# Designing a minibinder for a zeta toxin domain-containing protein

A tryptophan on one helix marks this site on a zeta toxin domain-containing protein from Actinomycetes. Nearby lie a strand with backbone available for pairing and a patch rich in leucines. Every structure and binding outcome here comes from computation, with nothing measured experimentally.

Target sequence: MLAAVMVVEGILRTPEGEGHYDTGWSLYQALAKNTRLYLLSAVWTEEQSRLWLAKRELRGHINYIHQPAAGPAGRLEALERLRSWRVGLVLEPDPTCAAAELDAGWNTAVITHAAYSQPQWRPDYPGTPRPWDDLTEAVERQTELRLTPHRTEQP

Starting binder, 65 residues: SEEDREIARIARAILRAVAKSAPDEVYVNLPLRRRNRPAVAALLEEELRKSRRFRGPFRLAVAAR

This is the structural model for those sequences.
């Protein structure tokens, strides 16, 4: 059974308060039955997370991981704590973080609510940069790197 | 192909959750790490189209390892 990591902000919890997204709620319930689910939060202390989850009777996850700082570097640092736990999929609201996660060898899916998203995150954004398209390019680039096996991670 | 079944199950859970709540409010990108998995991506994309609850675009990206 694969482990999964769900980023709480932007998938499960709304940024303005104690509300939740219905999609994230339904997804949490489904994944708790089918995966070893971990939660990852950059904003909540363990106590805040415990209280919020207990109030909603969300008890299907294995544990909670606190991200030390916002942004891709902090997200990756938190995820490295799970490297040995066979994480099959990271559920990420931020496509910039998702691209960094893919580059670091994680399997990452982007799930972002329109209300949470930045305009440039969206697949139909007309301008640049376009982080959504960067995910596709990162996938294609990883394919090319796989075709040149002489490269090593740490020469 | 146990890993493929698990990935497909997770992806279907995502799609069902989106269809159940508010489809116009969610964007989903499901990068598959094995390029040999276009059938899984096609099935999930078809399920999104049939739902018609999605108003925005949906994209699948394939991740290679």
């Amino acid at each position: 059974m694969l482990a999964a990591v769900m980023v709480v902000e932007g998938i499960l919890r709304t940024p303005e308060g104690e509300g939740h997204y219905d999609t994230g709620w339904s997804l949490y319930q489904a994944l708790a039955k089918n995966t070893r689910l971990y939660l990852l939060s950059a904003v909540w202390t363990e106590e805040q997370s415990r209280l919020w989850l207990a109030k909603r009777e969300l008890r299907g996850h294995i544990n909670y991981i606190h991200q030390p700082a916002a942004g891709p570097a902090g997200r990756l640092e938190a995820l490295e704590r799970l490297r040995s736990w066979r994480v099959g999929l990271v559920l990420e609201p931020d496509p910039t973080c998702a691209a960094a996660e893919l580059d670091a060898g994680w399997n990452t899916a982007v799930i972002t609510h329109a209300a949470y998203s930045q305009p440039q995150w969206r697949p139909d954004y007309p301008g640049t940069p376009r982080p959504w398209d960067d995910l596709t390019e990162a996938v294609e680039r990883q394919t090319e790197l796989r075709l040149t096996p002489h490269r090593t991670e740490q020469p | 192909s146990e890993e493929d079944r698990e990935i497909a199950r997770i992806a279907r859970a995502i799609l069902r959750a989106v269809a159940k709540s508010a489809p116009d409010e969610v964007y989903v990108n499901l990068p598959l790490r094995r390029r040999n998995r276009p059938a899984v991506a096609a099935l999930l994309e078809e399920e999104l189209r049939k739902s018609r609850r999605f108003r925005g675009p949906f994209r699948l990206a394939v991740a290679a390892r």

The binder's first helix lays Ile10, Ile14 and Ala17 against a surface that includes target Leu27, Leu31 and Leu89. On its first strand, Tyr27 and Asn29 form backbone hydrogen bonds with target Thr112 and Val110, and both touch the tryptophan, Trp132. Each trial mutates the parent, meaning the best binder so far, and is compared with it.

## Asn29Asp and Arg33Met

Is binding preserved with Asn29Asp and Arg33Met? It is predicted to be essentially preserved, so the parent stays. Asp29 keeps the backbone bond to target Val110 but loses packing on Val110, Trp132 and Leu135. Loop residue 33, previously free, now meets target Leu89 in a shifted pose. Loss and gain may cancel.

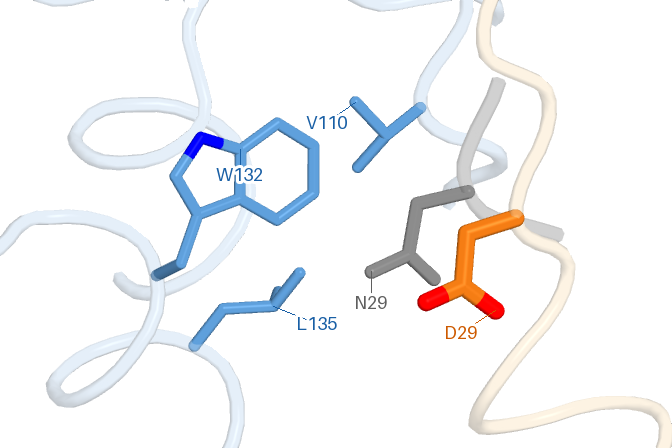
Asn29Asp beside target Val110, Trp132 and Leu135, with the old side chain gray, the new one orange and target residues blue. Each close-up shows one of several predicted models, with close polar atoms joined by dashes; the discussion ignores those that don't recur across predictions.

## Glu6Pro and Ala22Leu

Do Glu6Pro and Ala22Leu loosen the binder's hold? Yes, the predicted hold is reduced, and no reliable pose emerges. Glu6 packs on target Leu2 and hydrogen-bonds to its backbone, while Ala22 has no steady contact. Proline cannot reproduce that bond and may disturb the helix, though either mutation could contribute.

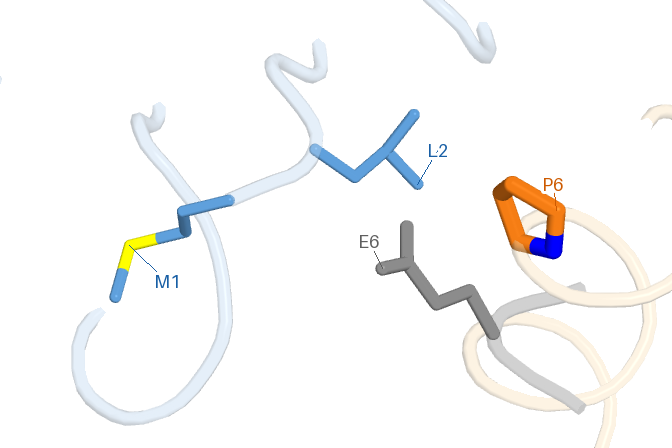
Glu6Pro with target Met1 and Leu2.

## Ala17Asp

Is Ala17Asp favourable or unfavourable? Strongly unfavourable in the prediction, which cannot place the binder with confidence. The parent's Ala17 rests on target Ser26 and Leu27, where a larger, charged group probably lacks both room and water.

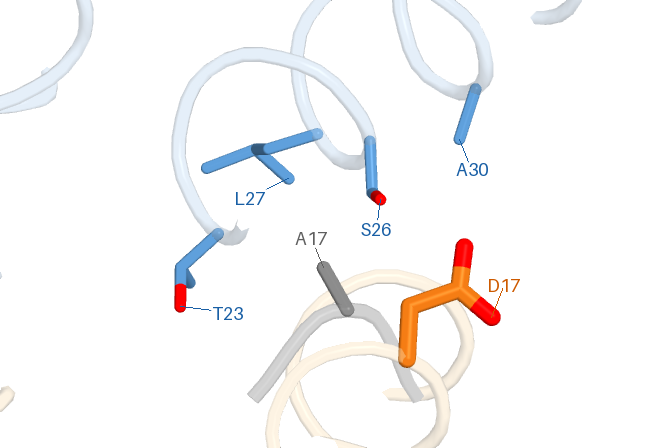
Ala17Asp laid onto the parent's pose, with target Thr23, Ser26, Leu27 and Ala30.

## Arg33Val and Ala64Val

Does binding survive Arg33Val and Ala64Val? Yes, predicted binding is about the same. Ala64 only grazes target Val139 and Thr143, Arg33 has no steady partner, and neither valine finds one. The pose moves, trading contacts elsewhere, and the parent stays.

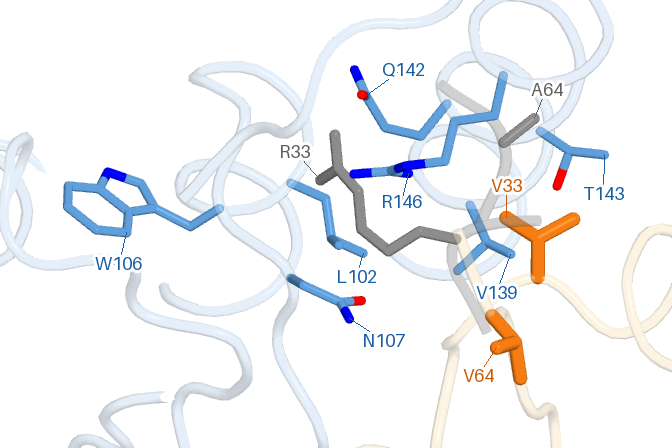
Arg33Val and Ala64Val near target Asn107, Val139 and Thr143.

## Arg35Glu and Val62Leu

Do Arg35Glu and Val62Leu weaken the hold? No, the modelled hold is essentially unaffected. Neither position, on the binder's second helix and second strand respectively, steadily touches the target before or after, which may be why even a charge reversal is tolerated.

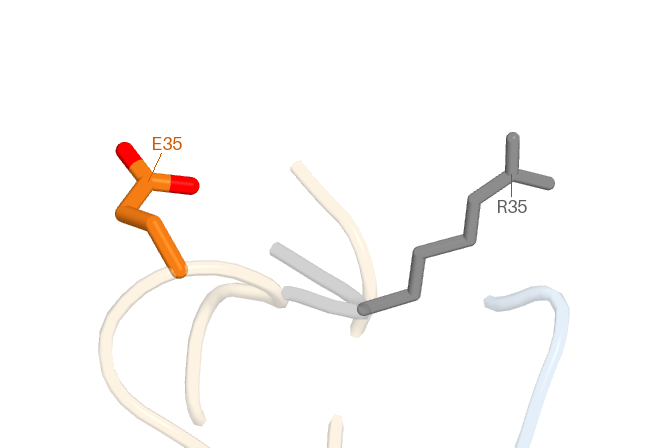
Arg35Glu, with the parent laid onto the new pose and no target residue close enough to draw.

## Ala61Gly

Does Ala61Gly help or hurt? Neither, as it looks neutral in the prediction. Ala61, on the second strand, has no lasting target contact, and glycine just brushes target Val139 in a shifted pose. The missing methyl group apparently contributes little.

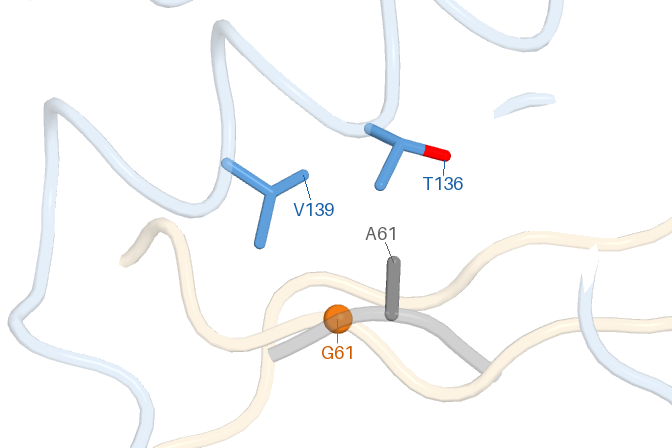
Ala61Gly near target Thr136 and Val139.

## Ile10Met and Ala64Lys

Is binding retained with Ile10Met and Ala64Lys? It is predicted to be retained and improved, making this the new parent. Ile10 packs on target Leu31 and Leu89; the longer, flexible methionine also reaches Leu2, Ala4 and Thr35. Lys64 makes no steady contact here.

Fuller packing at position 10 is a plausible cause, but it is not isolated. The pose also shifts, adding a salt bridge from binder Glu3 to target Arg86.

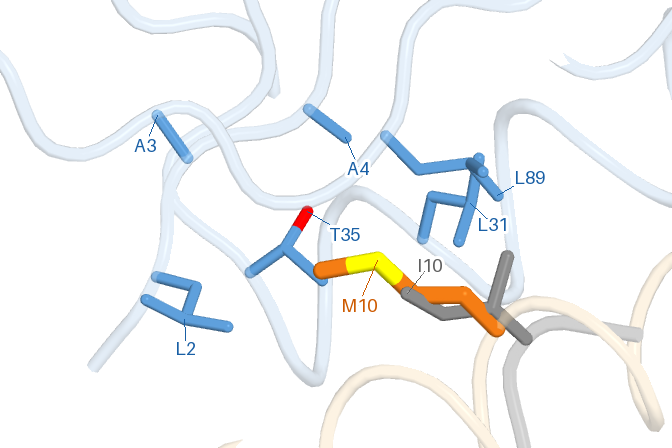
Ile10Met among target Leu2, Ala4, Leu31, Thr35 and Leu89.

## Arg33Leu

Does Arg33Leu reduce the binder's grip? Yes, the computed grip weakens. In this parent, Arg33 hydrogen-bonds to the backbone of target Gly105 and packs on Asn107. Leucine does neither, and the pose shifts. Arginine's new engagement may explain why nonpolar replacements were tolerated earlier but this one is not.

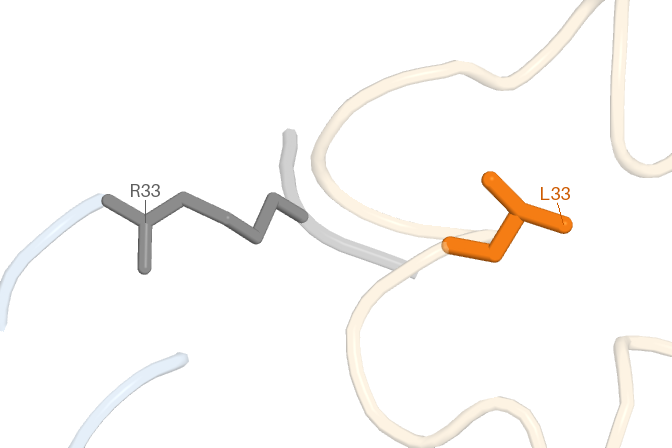
Arg33Leu, with the parent laid onto the new pose and no target residue within drawing range.

## Ile7Met and Glu45Ile

Are Ile7Met and Glu45Ile favourable? No, they are predicted to be very unfavourable, leaving no dependable pose. Ile7, on the first helix, packs on target Leu2 and Gly88, while Glu45, on the second, has no steady target contact. Either altered packing or a disturbed binder fold could be responsible.

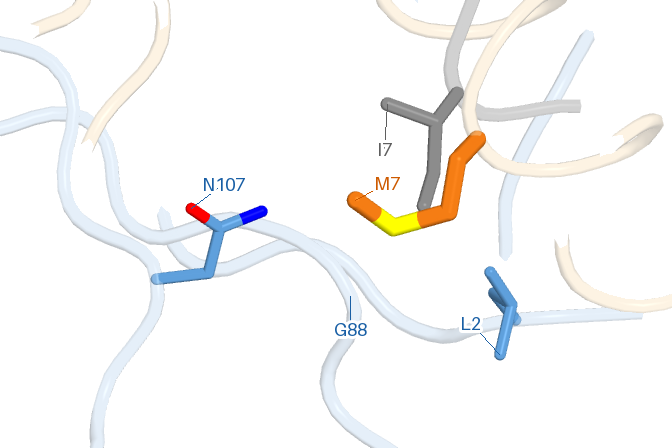
Ile7Met with target Leu2, Gly88 and Asn107.

## Leu30Ala and Leu44Phe

Is binding maintained with Leu30Ala and Leu44Phe? No, predicted binding falls sharply and the pose becomes uncertain. Leu30, on the pairing strand, packs on target Ala109, and alanine offers much less surface. Leu44 has no steady target contact, but a bulky ring could upset the binder's own packing.

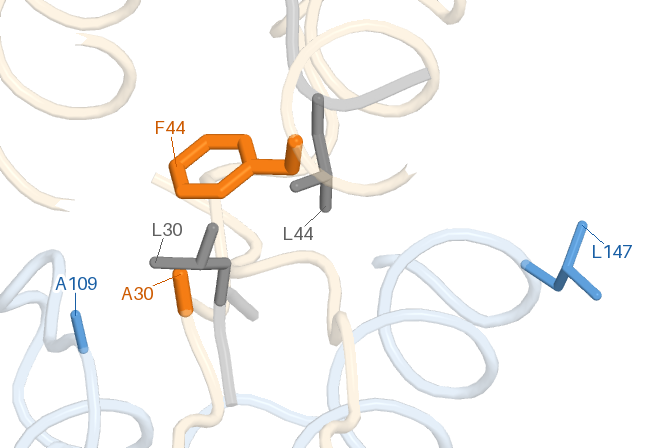
Leu30Ala and Leu44Phe with target Ala109 and Leu147.

## Pro31Leu and Ala63Met

Do Pro31Leu and Ala63Met loosen the hold? No, the predicted hold becomes firmer, and both are carried forward. Pro31 packs on target Leu102, Thr108 and Val139 but lacks a backbone NH. The binder's new Leu31 has one, and it forms a backbone hydrogen bond with Thr108 while packing on Leu102, Leu135 and Val139.

Position 63, previously free, now rests on target Val139 and Gln142 in a shifted pose. Longer strand pairing and added nonpolar contact could both help.

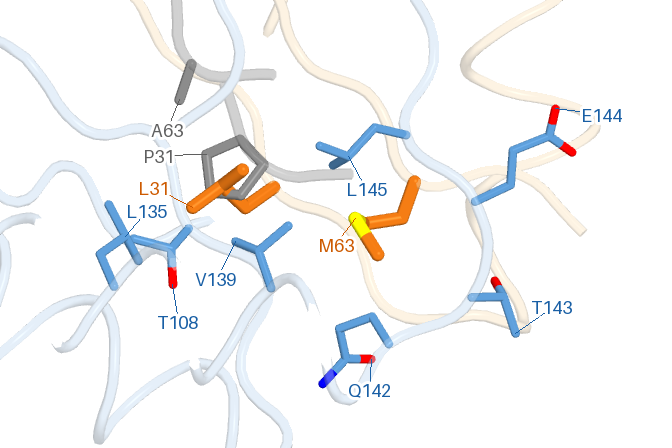
Pro31Leu and Ala63Met with target Thr108, Leu135, Val139 and Gln142.

## Ser21Asp and Arg33Glu

Do Ser21Asp and Arg33Glu work for or against binding? Heavily against, the prediction says. At position 21, on the first helix, aspartate exchanges serine's hydrogen bond to target Thr23 for one to Ser26. Glu33 abandons target Gly105 and Asn107 for Thr143 and a salt bridge with Arg146. The pose shifts, and these new partners apparently fail to compensate.

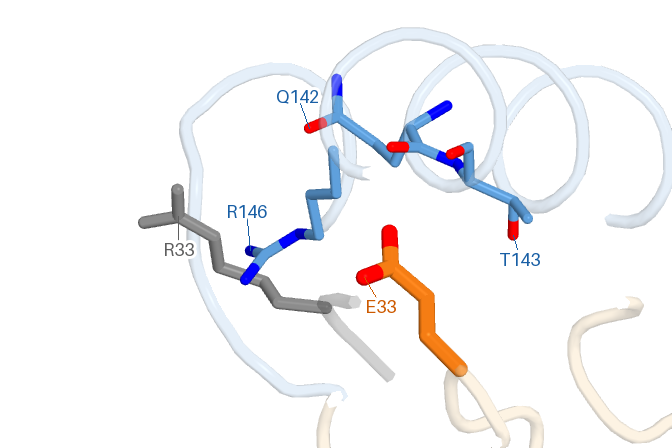
Arg33Glu near target Gln142, Thr143 and Arg146, with the parent laid onto the new pose.

## Leu32Lys and Arg37Ala

Is binding preserved with Leu32Lys and Arg37Ala? No, it is predicted to drop greatly. Leu32, on the first strand, packs on target Asn107, and lysine loses that contact as the pose moves. Position 37 has no steady partner either way. Lost strand packing is a reasonable suspect, but the pair does not isolate it.

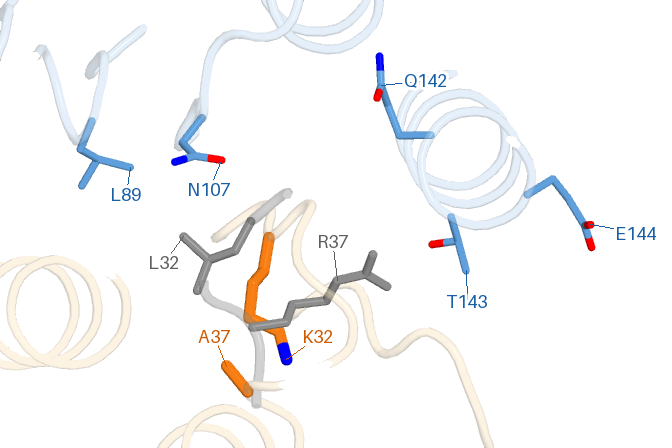
Leu32Lys and Arg37Ala near target Leu89, Asn107 and Glu144.

## Ile7Phe and Ala41Gln

Do Ile7Phe and Ala41Gln weaken the grip? Yes, the modelled grip is reduced. Phe7 keeps isoleucine's contacts with target Leu2 and Gly88 and adds Asn107, while Gln41, on the second helix, newly skims target Leu147. These contacts do not explain the decline.

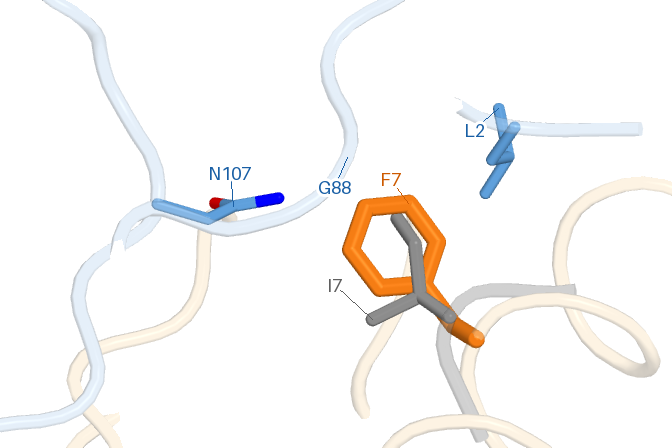
Ile7Phe with target Leu2, Gly88 and Asn107.

## Asn29Arg

Is Asn29Arg favourable or unfavourable? It is predicted to be favourable and becomes the parent. The backbone bond to target Val110 remains, while packing moves from Val110 to Trp132. Arginine's long chain and flat, positive tip suit an aromatic ring, which may explain a gain unseen in the earlier aspartate variant.

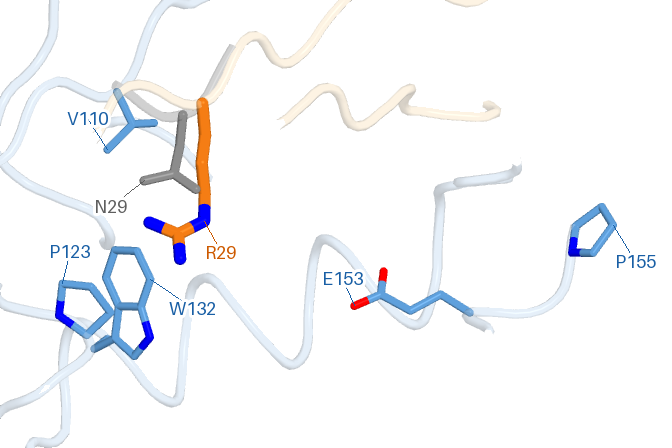
Asn29Arg with target Val110, Pro123 and Trp132.

## Arg33Gln and Met63Ala

Does binding hold up with Arg33Gln and Met63Ala? Yes, it is predicted to be essentially preserved, and the parent stays. Gln33 replaces arginine's hydrogen bond to target Gly105 with bonds to the backbone of Leu102 and Trp106, and keeps the link to Asn107. Ala63 gives up packing on target Leu102 and Val139. Methionine may be dispensable, or glutamine may offset its loss.

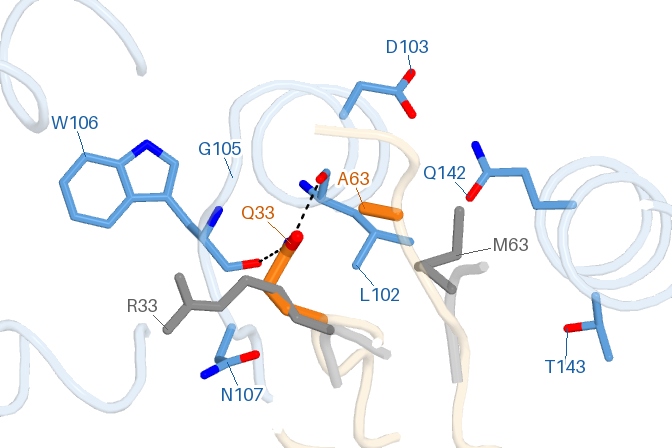
Arg33Gln and Met63Ala with target Leu102, Gly105, Trp106, Asn107 and Gln142.

## Ala11Ile and Ala61Glu

Do Ala11Ile and Ala61Glu reduce the hold? No, the computed hold is about the same, so neither is kept. Ile11, on the first helix, gains only a glancing contact with target Leu89, and Glu61 loses alanine's faint touch on target Val139 and Thr143. Both positions seem peripheral.

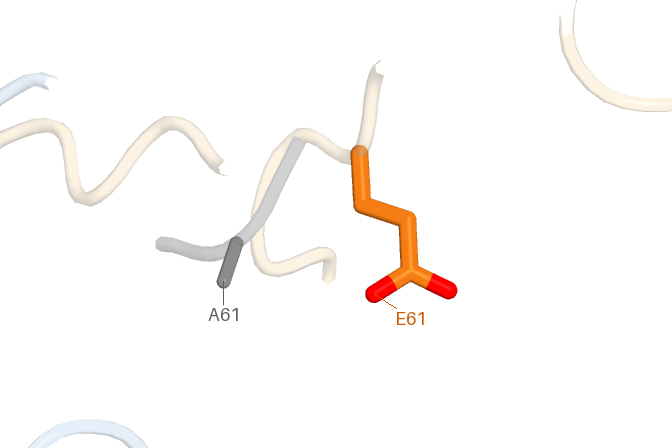
Ala61Glu, with the parent laid onto the new pose and no target residue near enough to show.

## Arg59Gln

Does Arg59Gln help or hinder? It hinders predicted binding. On the second strand, arginine grazes target Thr148 and His150, whereas glutamine grazes Arg146 and Leu147. Such faint contacts explain little, although binder Arg33 also loses its hydrogen bond to target Gly105.

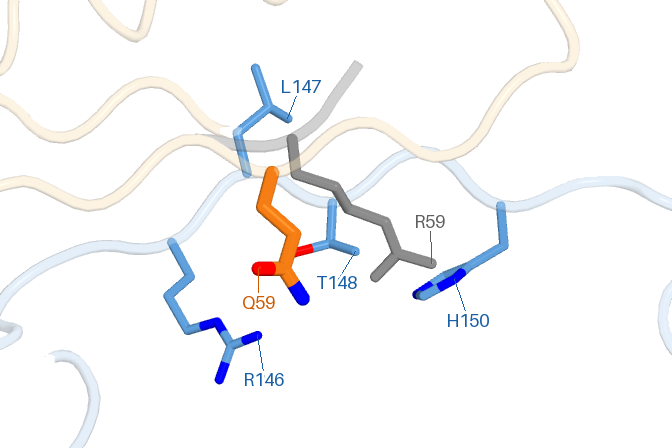
Arg59Gln near target Arg146, Leu147, Thr148 and His150.

## The resulting binder

The best design carries Ile10Met, Asn29Arg, Pro31Leu, Ala63Met and Ala64Lys. It is predicted to bind far better than the start, with a confidently modelled interface.

Final sequence: SEEDREIARMARAILRAVAKSAPDEVYVRLLLRRRNRPAVAALLEEELRKSRRFRGPFRLAVMKR

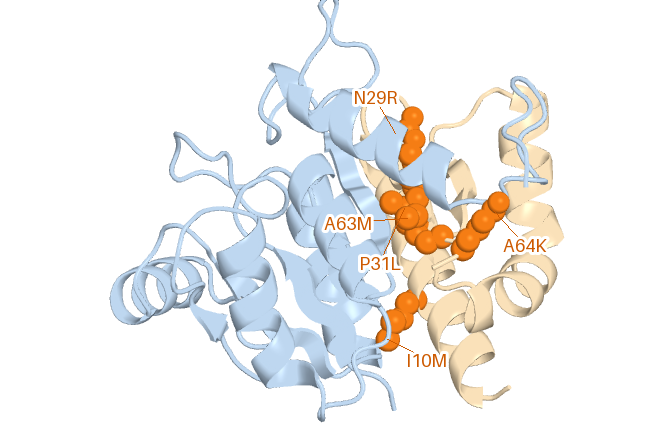
The final complex, with the target pale blue, the binder pale orange and side chains that differ from the start as orange spheres.

## What this target wants

The predictions favour a binder strand whose positions 27, 29 and 31 pair with the backbone of target Thr112, Val110 and Thr108. They favour arginine at 29 against target Trp132, and leucines at 30 to 32, although those leucines are tested only in paired mutations. Position 33, once engaged, seems to need a hydrogen-bond donor such as arginine or glutamine for the target backbone around Gly105.

On the binder's helix, the favoured pattern is methionine at 10 and isoleucine at 14 against the target's leucine patch, with a small alanine at 17.

The predictions argue directly against Ala17Asp, Arg33Leu and Arg59Gln. With less certainty, since each comes with a second mutation, they discourage proline at 6, methionine or phenylalanine at 7, alanine at 30, lysine at 32, and acidic residues at 21 and 33.